Target, the YlxP-like protein from Thermosipho: MPVSFLEVDIRLFGVFSLKEKRSIVKRLLNDIRKKYNVSIIEYENQNSKELMTIGISFVSLNKSSAFRTQESIIEYLERNFSVENVYKEVYD

Starting antibody Fv, with heavy (HC) and light (LC) chains each numbered sequentially: VH: QVQLKESGPGLVAPSQSLSITCTVSGFSVSRYSFHWVRQPPGKGLEWLGMMRISGRISYNSALKSRLSISKDNSKSQVFLKMNSLQTDDTAMYYCASTGYKTQYAMAYWGQGTSVTVSS VL: DIVMTQSPSSLAMSVGQKVTMNCKSSQSVLLEYTKINVLAWYQQKPGQSPKLLIYFASRRESGVPDRFIGSGSGTDFTLTISSVEAEDLADYFCQQNHQGVATFGGGTKVEIK

In silico complex, binder last:
Amino acid sequence: MPVSFLEVDIRLFGVFSLKEKRSIVKRLLNDIRKKYNVSIIEYENQNSKELMTIGISFVSLNKSSAFRTQESIIEYLERNFSVENVYKEVYD
Amino acid sequence: QVQLKESGPGLVAPSQSLSITCTVSGFSVSRYSFHWVRQPPGKGLEWLGMMRISGRISYNSALKSRLSISKDNSKSQVFLKMNSLQTDDTAMYYCASTGYKTQYAMAYWGQGTSVTVSS
Amino acid sequence: DIVMTQSPSSLAMSVGQKVTMNCKSSQSVLLEYTKINVLAWYQQKPGQSPKLLIYFASRRESGVPDRFIGSGSGTDFTLTISSVEAEDLADYFCQQNHQGVATFGGGTKVEIK
Repeated sequence: MPVSFLEVDIRLFGVFSLKEKRSIVKRLLNDIRKKYNVSIIEYENQNSKELMTIGISFVSLNKSSAFRTQESIIEYLERNFSVENVYKEVYD
Repeated sequence: QVQLKESGPGLVAPSQSLSITCTVSGFSVSRYSFHWVRQPPGKGLEWLGMMRISGRISYNSALKSRLSISKDNSKSQVFLKMNSLQTDDTAMYYCASTGYKTQYAMAYWGQGTSVTVSS
Repeated sequence: DIVMTQSPSSLAMSVGQKVTMNCKSSQSVLLEYTKINVLAWYQQKPGQSPKLLIYFASRRESGVPDRFIGSGSGTDFTLTISSVEAEDLADYFCQQNHQGVATFGGGTKVEIK
């Protein structure tokens, strides 16, 4: 049973307060949870309006589906944000 | 100060491959996104592809099968390879990068390198 | 892919006149989370590389004169030169970078009579 871990570093532009940043993060986490069966949090940079670091984990039936889901999530984030770094692992 | 400089072959025969090197100075290649853009003589700009800060690559969908973008961080270089050249690939080829505030736009441009594909 | 349509294709103006050019995208270029329009404008003078003028639809790049004004949102964008100068002779291109694939408009050639 493959287990995936993603860590994605995102730089934010046009965000002028921590309240606005936290609203964006909350919406993103909710949207990802609706679309994917994953555990997801912001685990670093909570007090920054310029950065967010998103941690994601999920299980898959096989490595092929794990890679497809990882790529789909990363593409979703790249379509909406400036992604600075992607760390990914699969434990099987 | 940021500088980008393209280096290419100048003349290429039809059906051959093109390799262009973008040499970067003034900032780390690993901290910015890089784009390749071409311009045929007397015509507009055509985006070829980009390498994101993450290292992930996107290509012009019409040209994807012929393109490869890569980098060498230790040499501060970004590369474009294009296969199966034809005469309509004759153009000025540019590398460009984002800036800190302009991550969706091309803030820095090289001077370009002219590539002619002989008929 | 998002198609960018620029108009007019060319124009000629006297020094001091207002220049207006338009760029229309086939789809919205608005990033919904941050409310940023991922639309840029470039100036290319004869024999030179393109130069970034405007990013995020309306923000001037450092060193760009105040006479260059970007506006619009969603699918409809405008670059205005409030009082054109002789040095503004150039081609102008809009560019979107929404959804990880960039495309340029066909350009507007500005001539000074």

All structures and outcomes here were computed, and none was confirmed by experiment.

## Candidate 1: HC 56

The first replacement was HC arginine 56 to methionine, in CDR-H2. The arginine formed salt bridges with target Glu71 and Glu78 and packed against Ile74 and Glu78, but lay near the like-charged Lys88. Predicted binding held steady, so the starting design remained the current lead. Methionine rested against target Glu71, Ile74 and Glu75, suggesting that packing could compensate for the lost charge pairs.

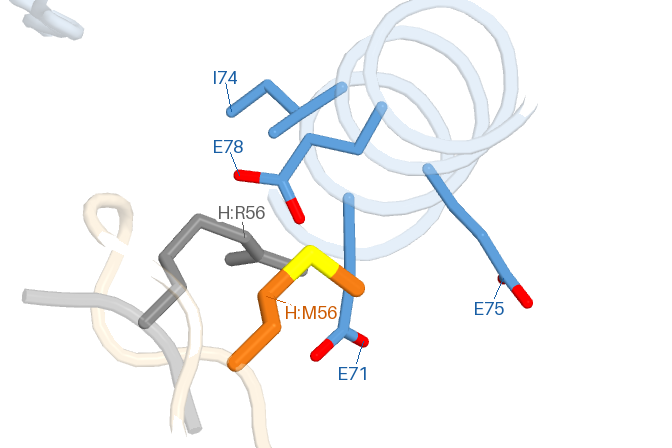
HC arginine 56 (gray) to methionine (orange), with target Glu71, Ile74, Glu75 and Glu78 (blue). Each close-up shows one of several predicted models, with close polar atoms joined by dashes; the description keeps to bonds found in a majority of the models.

## Candidate 2: LC 99

LC glutamine 99 to leucine altered a CDR-L3 residue lying against target Arg79. The modelled interface was about as stable as before, and the replacement was set aside. Leucine made the same contact, which apparently needed no amide.

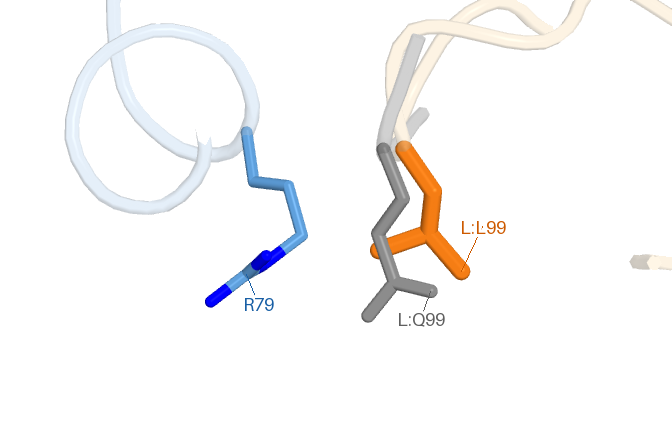
LC glutamine 99 to leucine, beside target Arg79.

## Candidate 3: HC 56, LC 99

HC arginine 56 to lysine, at target Glu71, Ile74 and Glu78, accompanied LC glutamine 99 to leucine, at Arg79. This variant lost predicted affinity and was dropped. Lysine paired with target Glu75 instead, leucine only grazed Arg79, and HC Ile53 left target Glu84. Since the leucine alone had been neutral, lysine was the likelier cause: positive charge did not reproduce arginine's contacts.

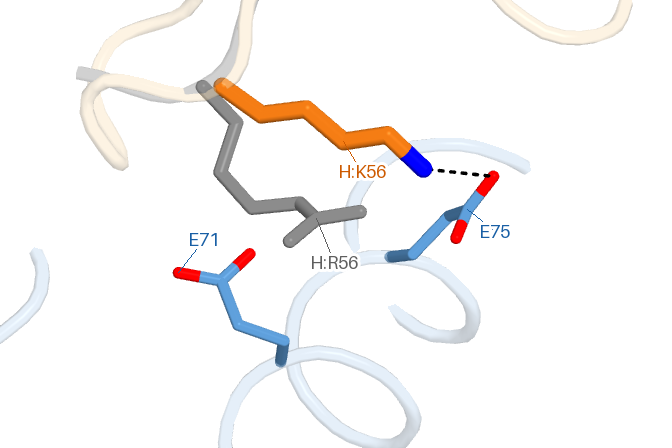
HC arginine 56 to lysine near target Glu71 and Glu75, with the old binder overlaid on the new pose.

## Candidate 4: LC 33

LC tyrosine 33 to methionine changed a CDR-L1 residue that nestled among target Ile24, Arg27, Leu28, Asn80 and Phe81 and hydrogen-bonded to Asp31 and Tyr76. Predicted binding was greatly diminished, and the tyrosine stayed. The mutant could not be placed reliably on the target, so its contacts were unknown. A flexible chain probably substituted poorly for a broad, rigid ring.

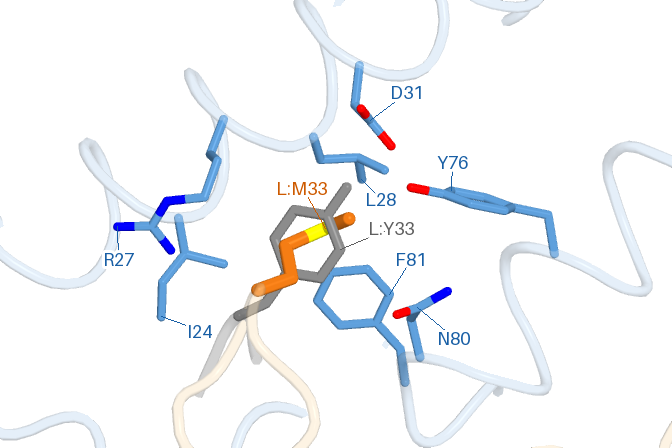
LC tyrosine 33 to methionine, with target Ile24, Arg27, Leu28, Asp31, Tyr76, Asn80 and Phe81.

## Candidate 5: HC 100

In CDR-H3, HC tyrosine 100 to valine replaced a residue that packed against and hydrogen-bonded to target Arg11. Predicted binding was higher, and this became the current lead. Valine merely brushed target Phe13, while HC Ser54 gained a backbone-to-backbone hydrogen bond with target Glu84. The benefit may have been indirect, with the antibody settling differently once released from Arg11.

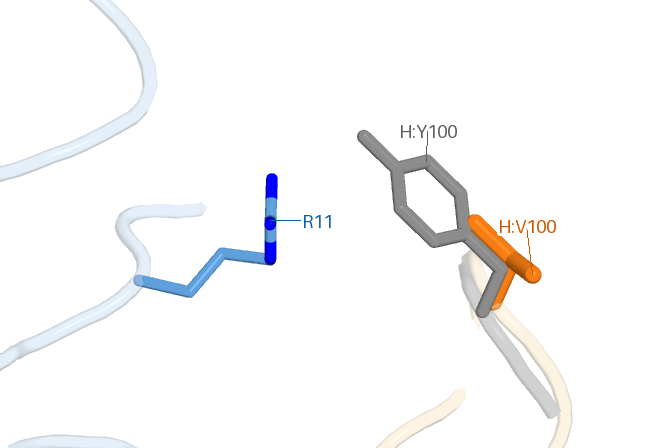
HC tyrosine 100 to valine, with target Arg11.

## Candidate 6: HC 103, LC 31

HC glutamine 103 to proline came with LC leucine 31 to asparagine. The glutamine touched target Phe13 and hydrogen-bonded to Ser82 and Glu84; the leucine lay against target Asn80. The modelled interface was more stable, and both replacements entered the current lead.

Proline kept only the Phe13 contact, and asparagine hydrogen-bonded to the Asn80 backbone. HC Ser54 switched its bond from target Glu84 to Glu78, and LC Glu32 gained a salt bridge with target Arg27, although HC Tyr104 and LC Tyr33 lost some packing. A stiffer loop or the new polar contacts may have helped, but neither replacement was tested alone.

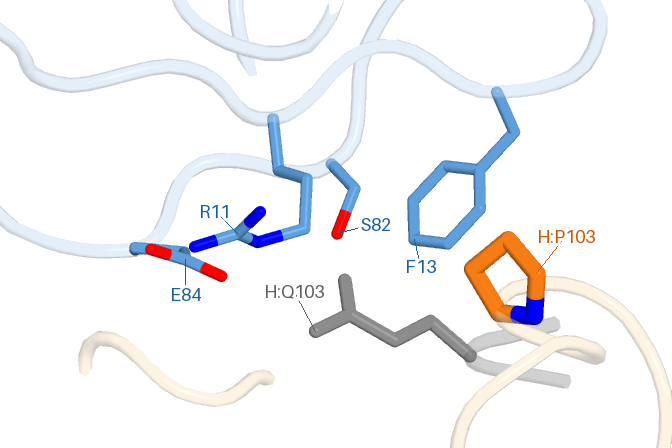
HC glutamine 103 to proline, with target Arg11, Phe13, Ser82 and Glu84.

## Candidate 7: HC 100

HC valine 100 to phenylalanine enlarged a residue that scarcely reached target Phe13. Predicted affinity was on a par with the current lead, which was retained. The ring made equally little contact, so bulk alone seemed not to explain tyrosine's earlier disadvantage.

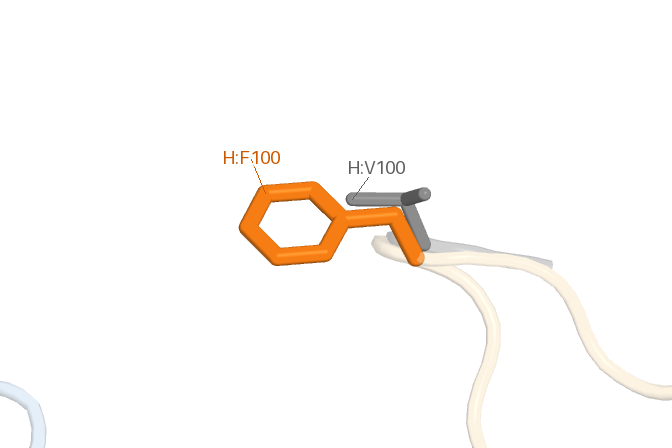
HC valine 100 to phenylalanine, with no target residue near enough to draw.

## Candidate 8: HC 100, LC 99

HC valine 100 to glutamate, at the fringe of target Phe13, was combined with LC glutamine 99 to glutamate, against target Arg79. Predicted binding was preserved, and neither was adopted. Both contacts persisted, but no salt bridge formed with Arg79, which may explain why the added charge brought nothing.

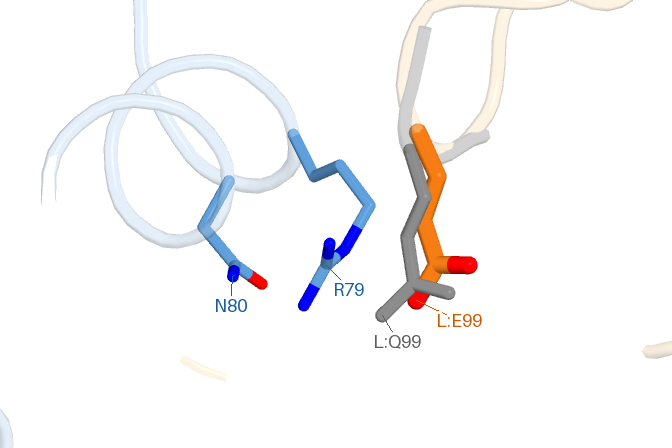
LC glutamine 99 to glutamate, with target Arg79 and Asn80.

## Candidate 9: LC 33, LC 59

LC tyrosine 33 to phenylalanine removed the hydroxyl from a residue hydrogen-bonded to target Asp31 and Tyr76. LC arginine 59 to threonine changed a CDR-L2 residue skimming target Phe16. Computed binding was steady, leaving the current lead in place. Phenylalanine lost both bonds but still packed against target Arg27, Leu28, Asp31, Asn80 and Phe81, while threonine made no lasting contact. The ring evidently mattered more than its hydroxyl.

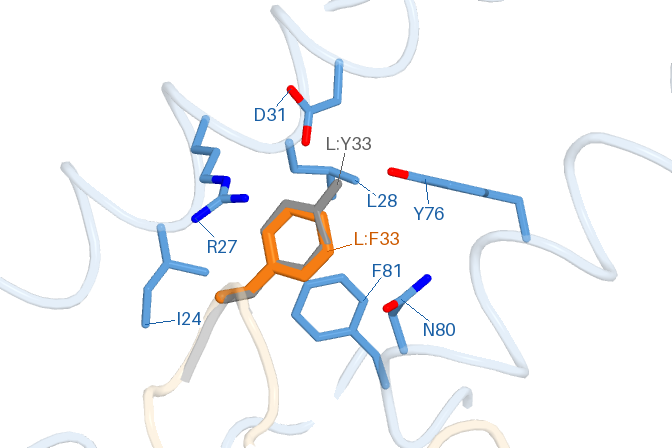
LC tyrosine 33 to phenylalanine, with target Ile24, Arg27, Leu28, Asp31, Tyr76, Asn80 and Phe81.

## Candidate 10: HC 100, LC 33

HC valine 100 to isoleucine, near target Phe13, was paired with LC tyrosine 33 to methionine, in the site around target Leu28 and Phe81. The interface was predicted to be less stable, and the pair was discarded.

Isoleucine remained peripheral. Methionine occupied the tyrosine's site and its backbone bonded to target Arg27, but the bonds to Asp31 and Tyr76 vanished. LC Glu32 lost its salt bridge, and HC Arg31 approached the like-charged target Arg11. Given candidates 4 and 9, the missing ring was the likeliest cause.

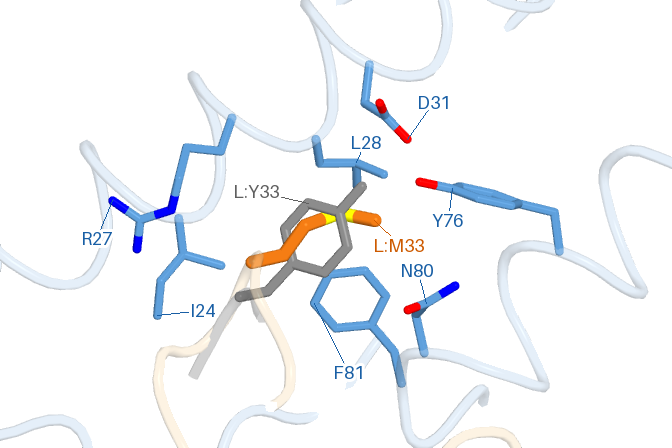
LC tyrosine 33 to methionine, among target Arg27, Leu28, Asp31, Tyr76, Asn80 and Phe81.

## Candidate 11: HC 56, HC 104

HC arginine 56 to glutamine was made alongside HC tyrosine 104 to lysine. The arginine paired with target Glu71 and packed on Ile74 and Glu78; the tyrosine lightly touched target Asn80, Phe81 and Ser82. The variant showed a large loss of predicted affinity and went no further.

Glutamine hydrogen-bonded to target Glu71 and the Glu75 backbone, and lysine to the backbones of Glu78 and Phe81. However, HC Arg52 lost its salt bridge with target Glu78, and LC Gln99 left Arg79. The new bonds apparently could not offset this rearrangement, for which either replacement might have been responsible.

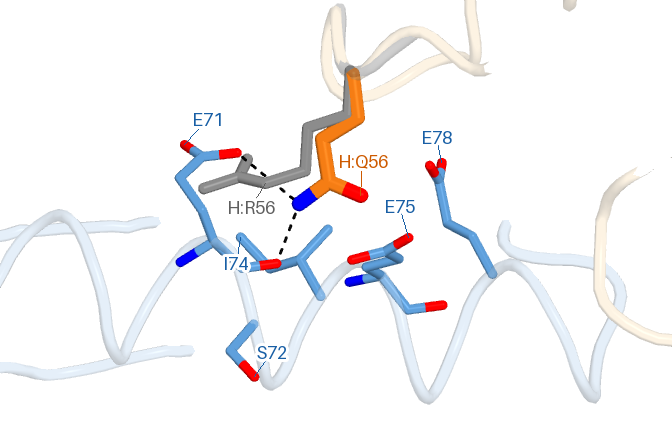
HC arginine 56 to glutamine near target Glu71, Ile74, Glu75 and Glu78, with the old binder overlaid on the new pose.

## Candidate 12: HC 103, LC 99

HC proline 103 to aspartate, against target Phe13, joined LC glutamine 99 to glutamate, against target Arg79. Modelled binding was preserved, and the current lead stood. Both contacts survived, and aspartate added a hydrogen bond to target Ser82 while HC Ser54 lost its bond to Glu78. These changes may have cancelled; proline's rigidity did not appear essential.

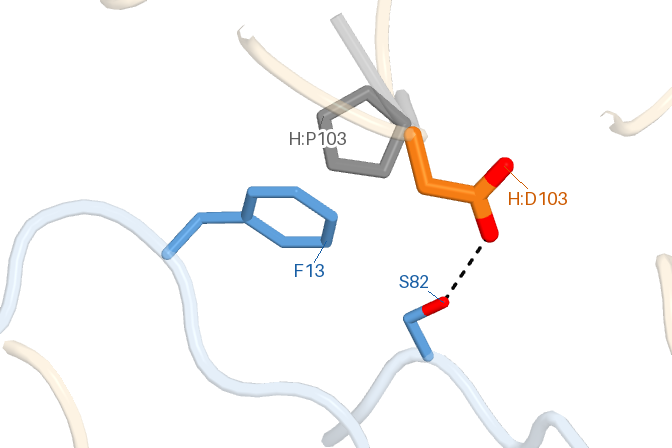
HC proline 103 to aspartate, with target Phe13 and Ser82.

## Candidate 13: LC 59

LC arginine 59 to histidine revisited the faint contact with target Phe16. Predicted binding stayed level, and arginine was kept. Like threonine, histidine made no persistent contact, suggesting that this position contributed little.

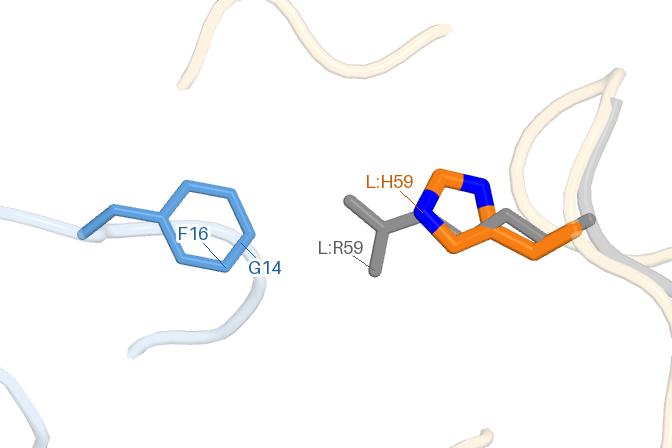
LC arginine 59 to histidine, with target Gly14 and Phe16.

## Candidate 14: LC 33, LC 36

LC tyrosine 33 to phenylalanine, at target Asp31 and Tyr76, came with LC isoleucine 36 to leucine, at the edge of target Phe13 and Gly14. The computed interface was about as stable, and neither was carried forward. Leucine stayed marginal, and LC Glu32 lost its bonds to target Arg27. Phenylalanine filled the tyrosine's site, again suggesting that aromatic packing sufficed.

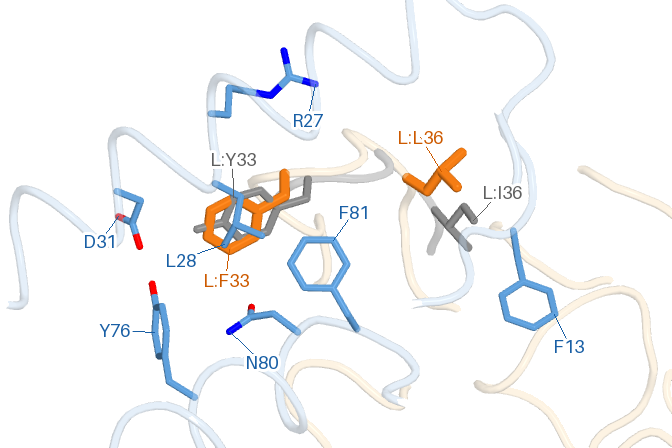
LC tyrosine 33 to phenylalanine and isoleucine 36 to leucine, with target Phe13, Arg27, Leu28, Asp31, Tyr76, Asn80 and Phe81.

## Candidate 15: LC 99

LC glutamine 99 to leucine, beside target Arg79, was now tried in the current lead. Predicted affinity was again at parity, so glutamine remained. Leucine retained the packing, consistent with a contact largely indifferent to polarity.

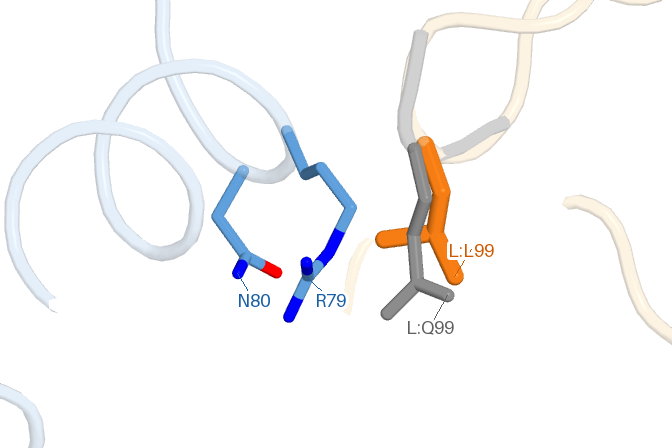
LC glutamine 99 to leucine, with target Arg79 and Asn80.

## Candidate 16: HC 54, LC 32

HC serine 54 to threonine accompanied LC glutamate 32 to glutamine. The serine hydrogen-bonded to target Glu78; the glutamate held target Arg27 through a salt bridge and a backbone hydrogen bond. Predicted binding was enhanced, making this the current lead.

Threonine kept the bond and added packing against target Glu78 and Val83, plausibly through its extra methyl group. Glutamine bonded to target Asn80 instead of Arg27, whose backbone partner became LC Tyr33. Either replacement, or both, could have produced the gain.

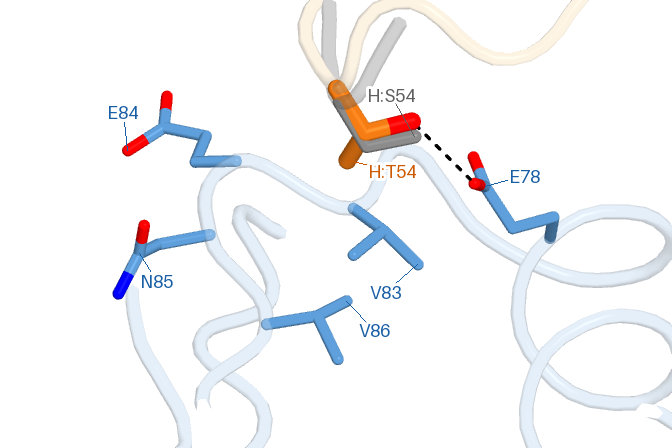
HC serine 54 to threonine, with target Glu78, Val83, Glu84, Asn85 and Val86.

## Candidate 17: HC 52, HC 103

HC arginine 52 to asparagine, at a salt bridge with target Glu78, was combined with HC proline 103 to tyrosine, against target Phe13. Predicted binding was lower, and both were rejected. Asparagine offered Glu78 only a hydrogen bond, while tyrosine packed on Phe13 and Ser82. HC Thr54, Arg56 and Tyr104 each lost a contact. A weakened grip on Glu78 was a plausible cause, though the tyrosine could have contributed.

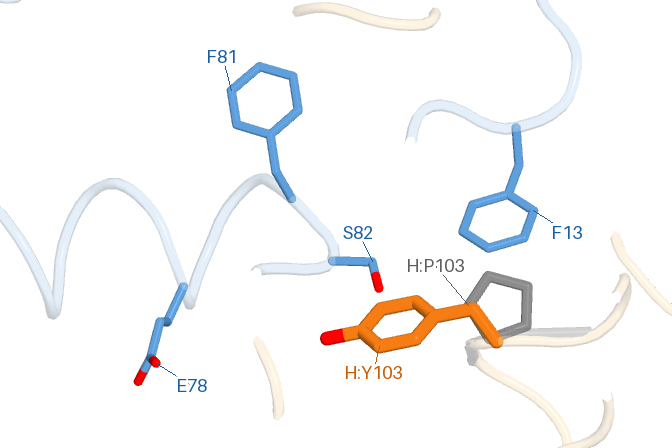
HC proline 103 to tyrosine, with target Phe13, Glu78, Phe81 and Ser82.

## The resulting design

Candidate 16 was the best overall, with a confidently modelled interface and far better predicted binding than the start. It carried HC Thr54, Val100 and Pro103, and LC Asn31 and Gln32.

Final sequence: VH: QVQLKESGPGLVAPSQSLSITCTVSGFSVSRYSFHWVRQPPGKGLEWLGMMRITGRISYNSALKSRLSISKDNSKSQVFLKMNSLQTDDTAMYYCASTGVKTPYAMAYWGQGTSVTVSS VL: DIVMTQSPSSLAMSVGQKVTMNCKSSQSVLNQYTKINVLAWYQQKPGQSPKLLIYFASRRESGVPDRFIGSGSGTDFTLTISSVEAEDLADYFCQQNHQGVATFGGGTKVEIK

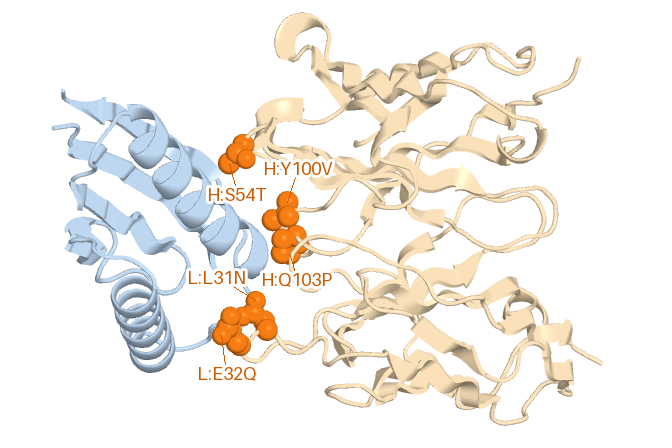
The final complex, with the target pale blue, the binder pale orange and the replaced side chains as orange spheres.

## What the predictions favored

The clearest preference was an aromatic ring at LC 33, against target Arg27, Leu28, Tyr76 and Phe81; tyrosine and phenylalanine both served. Around target Glu71, Ile74 and Glu78, the predictions favored HC Arg52, threonine at HC 54, and arginine or methionine at HC 56. The best design also offered target Asn80 neutral amides at LC 31 and 32, covered Phe13 with HC Pro103 and LC Phe56, and bonded HC Tyr104 to the Ser82 backbone. LC 59 and 99 tolerated varied side chains, as did HC 100.

The predictions argued against methionine at LC 33 and tyrosine at HC 100. They also disfavored, less certainly because these came in pairs, lysine or glutamine at HC 56, lysine at HC 104, asparagine at HC 52 and tyrosine at HC 103.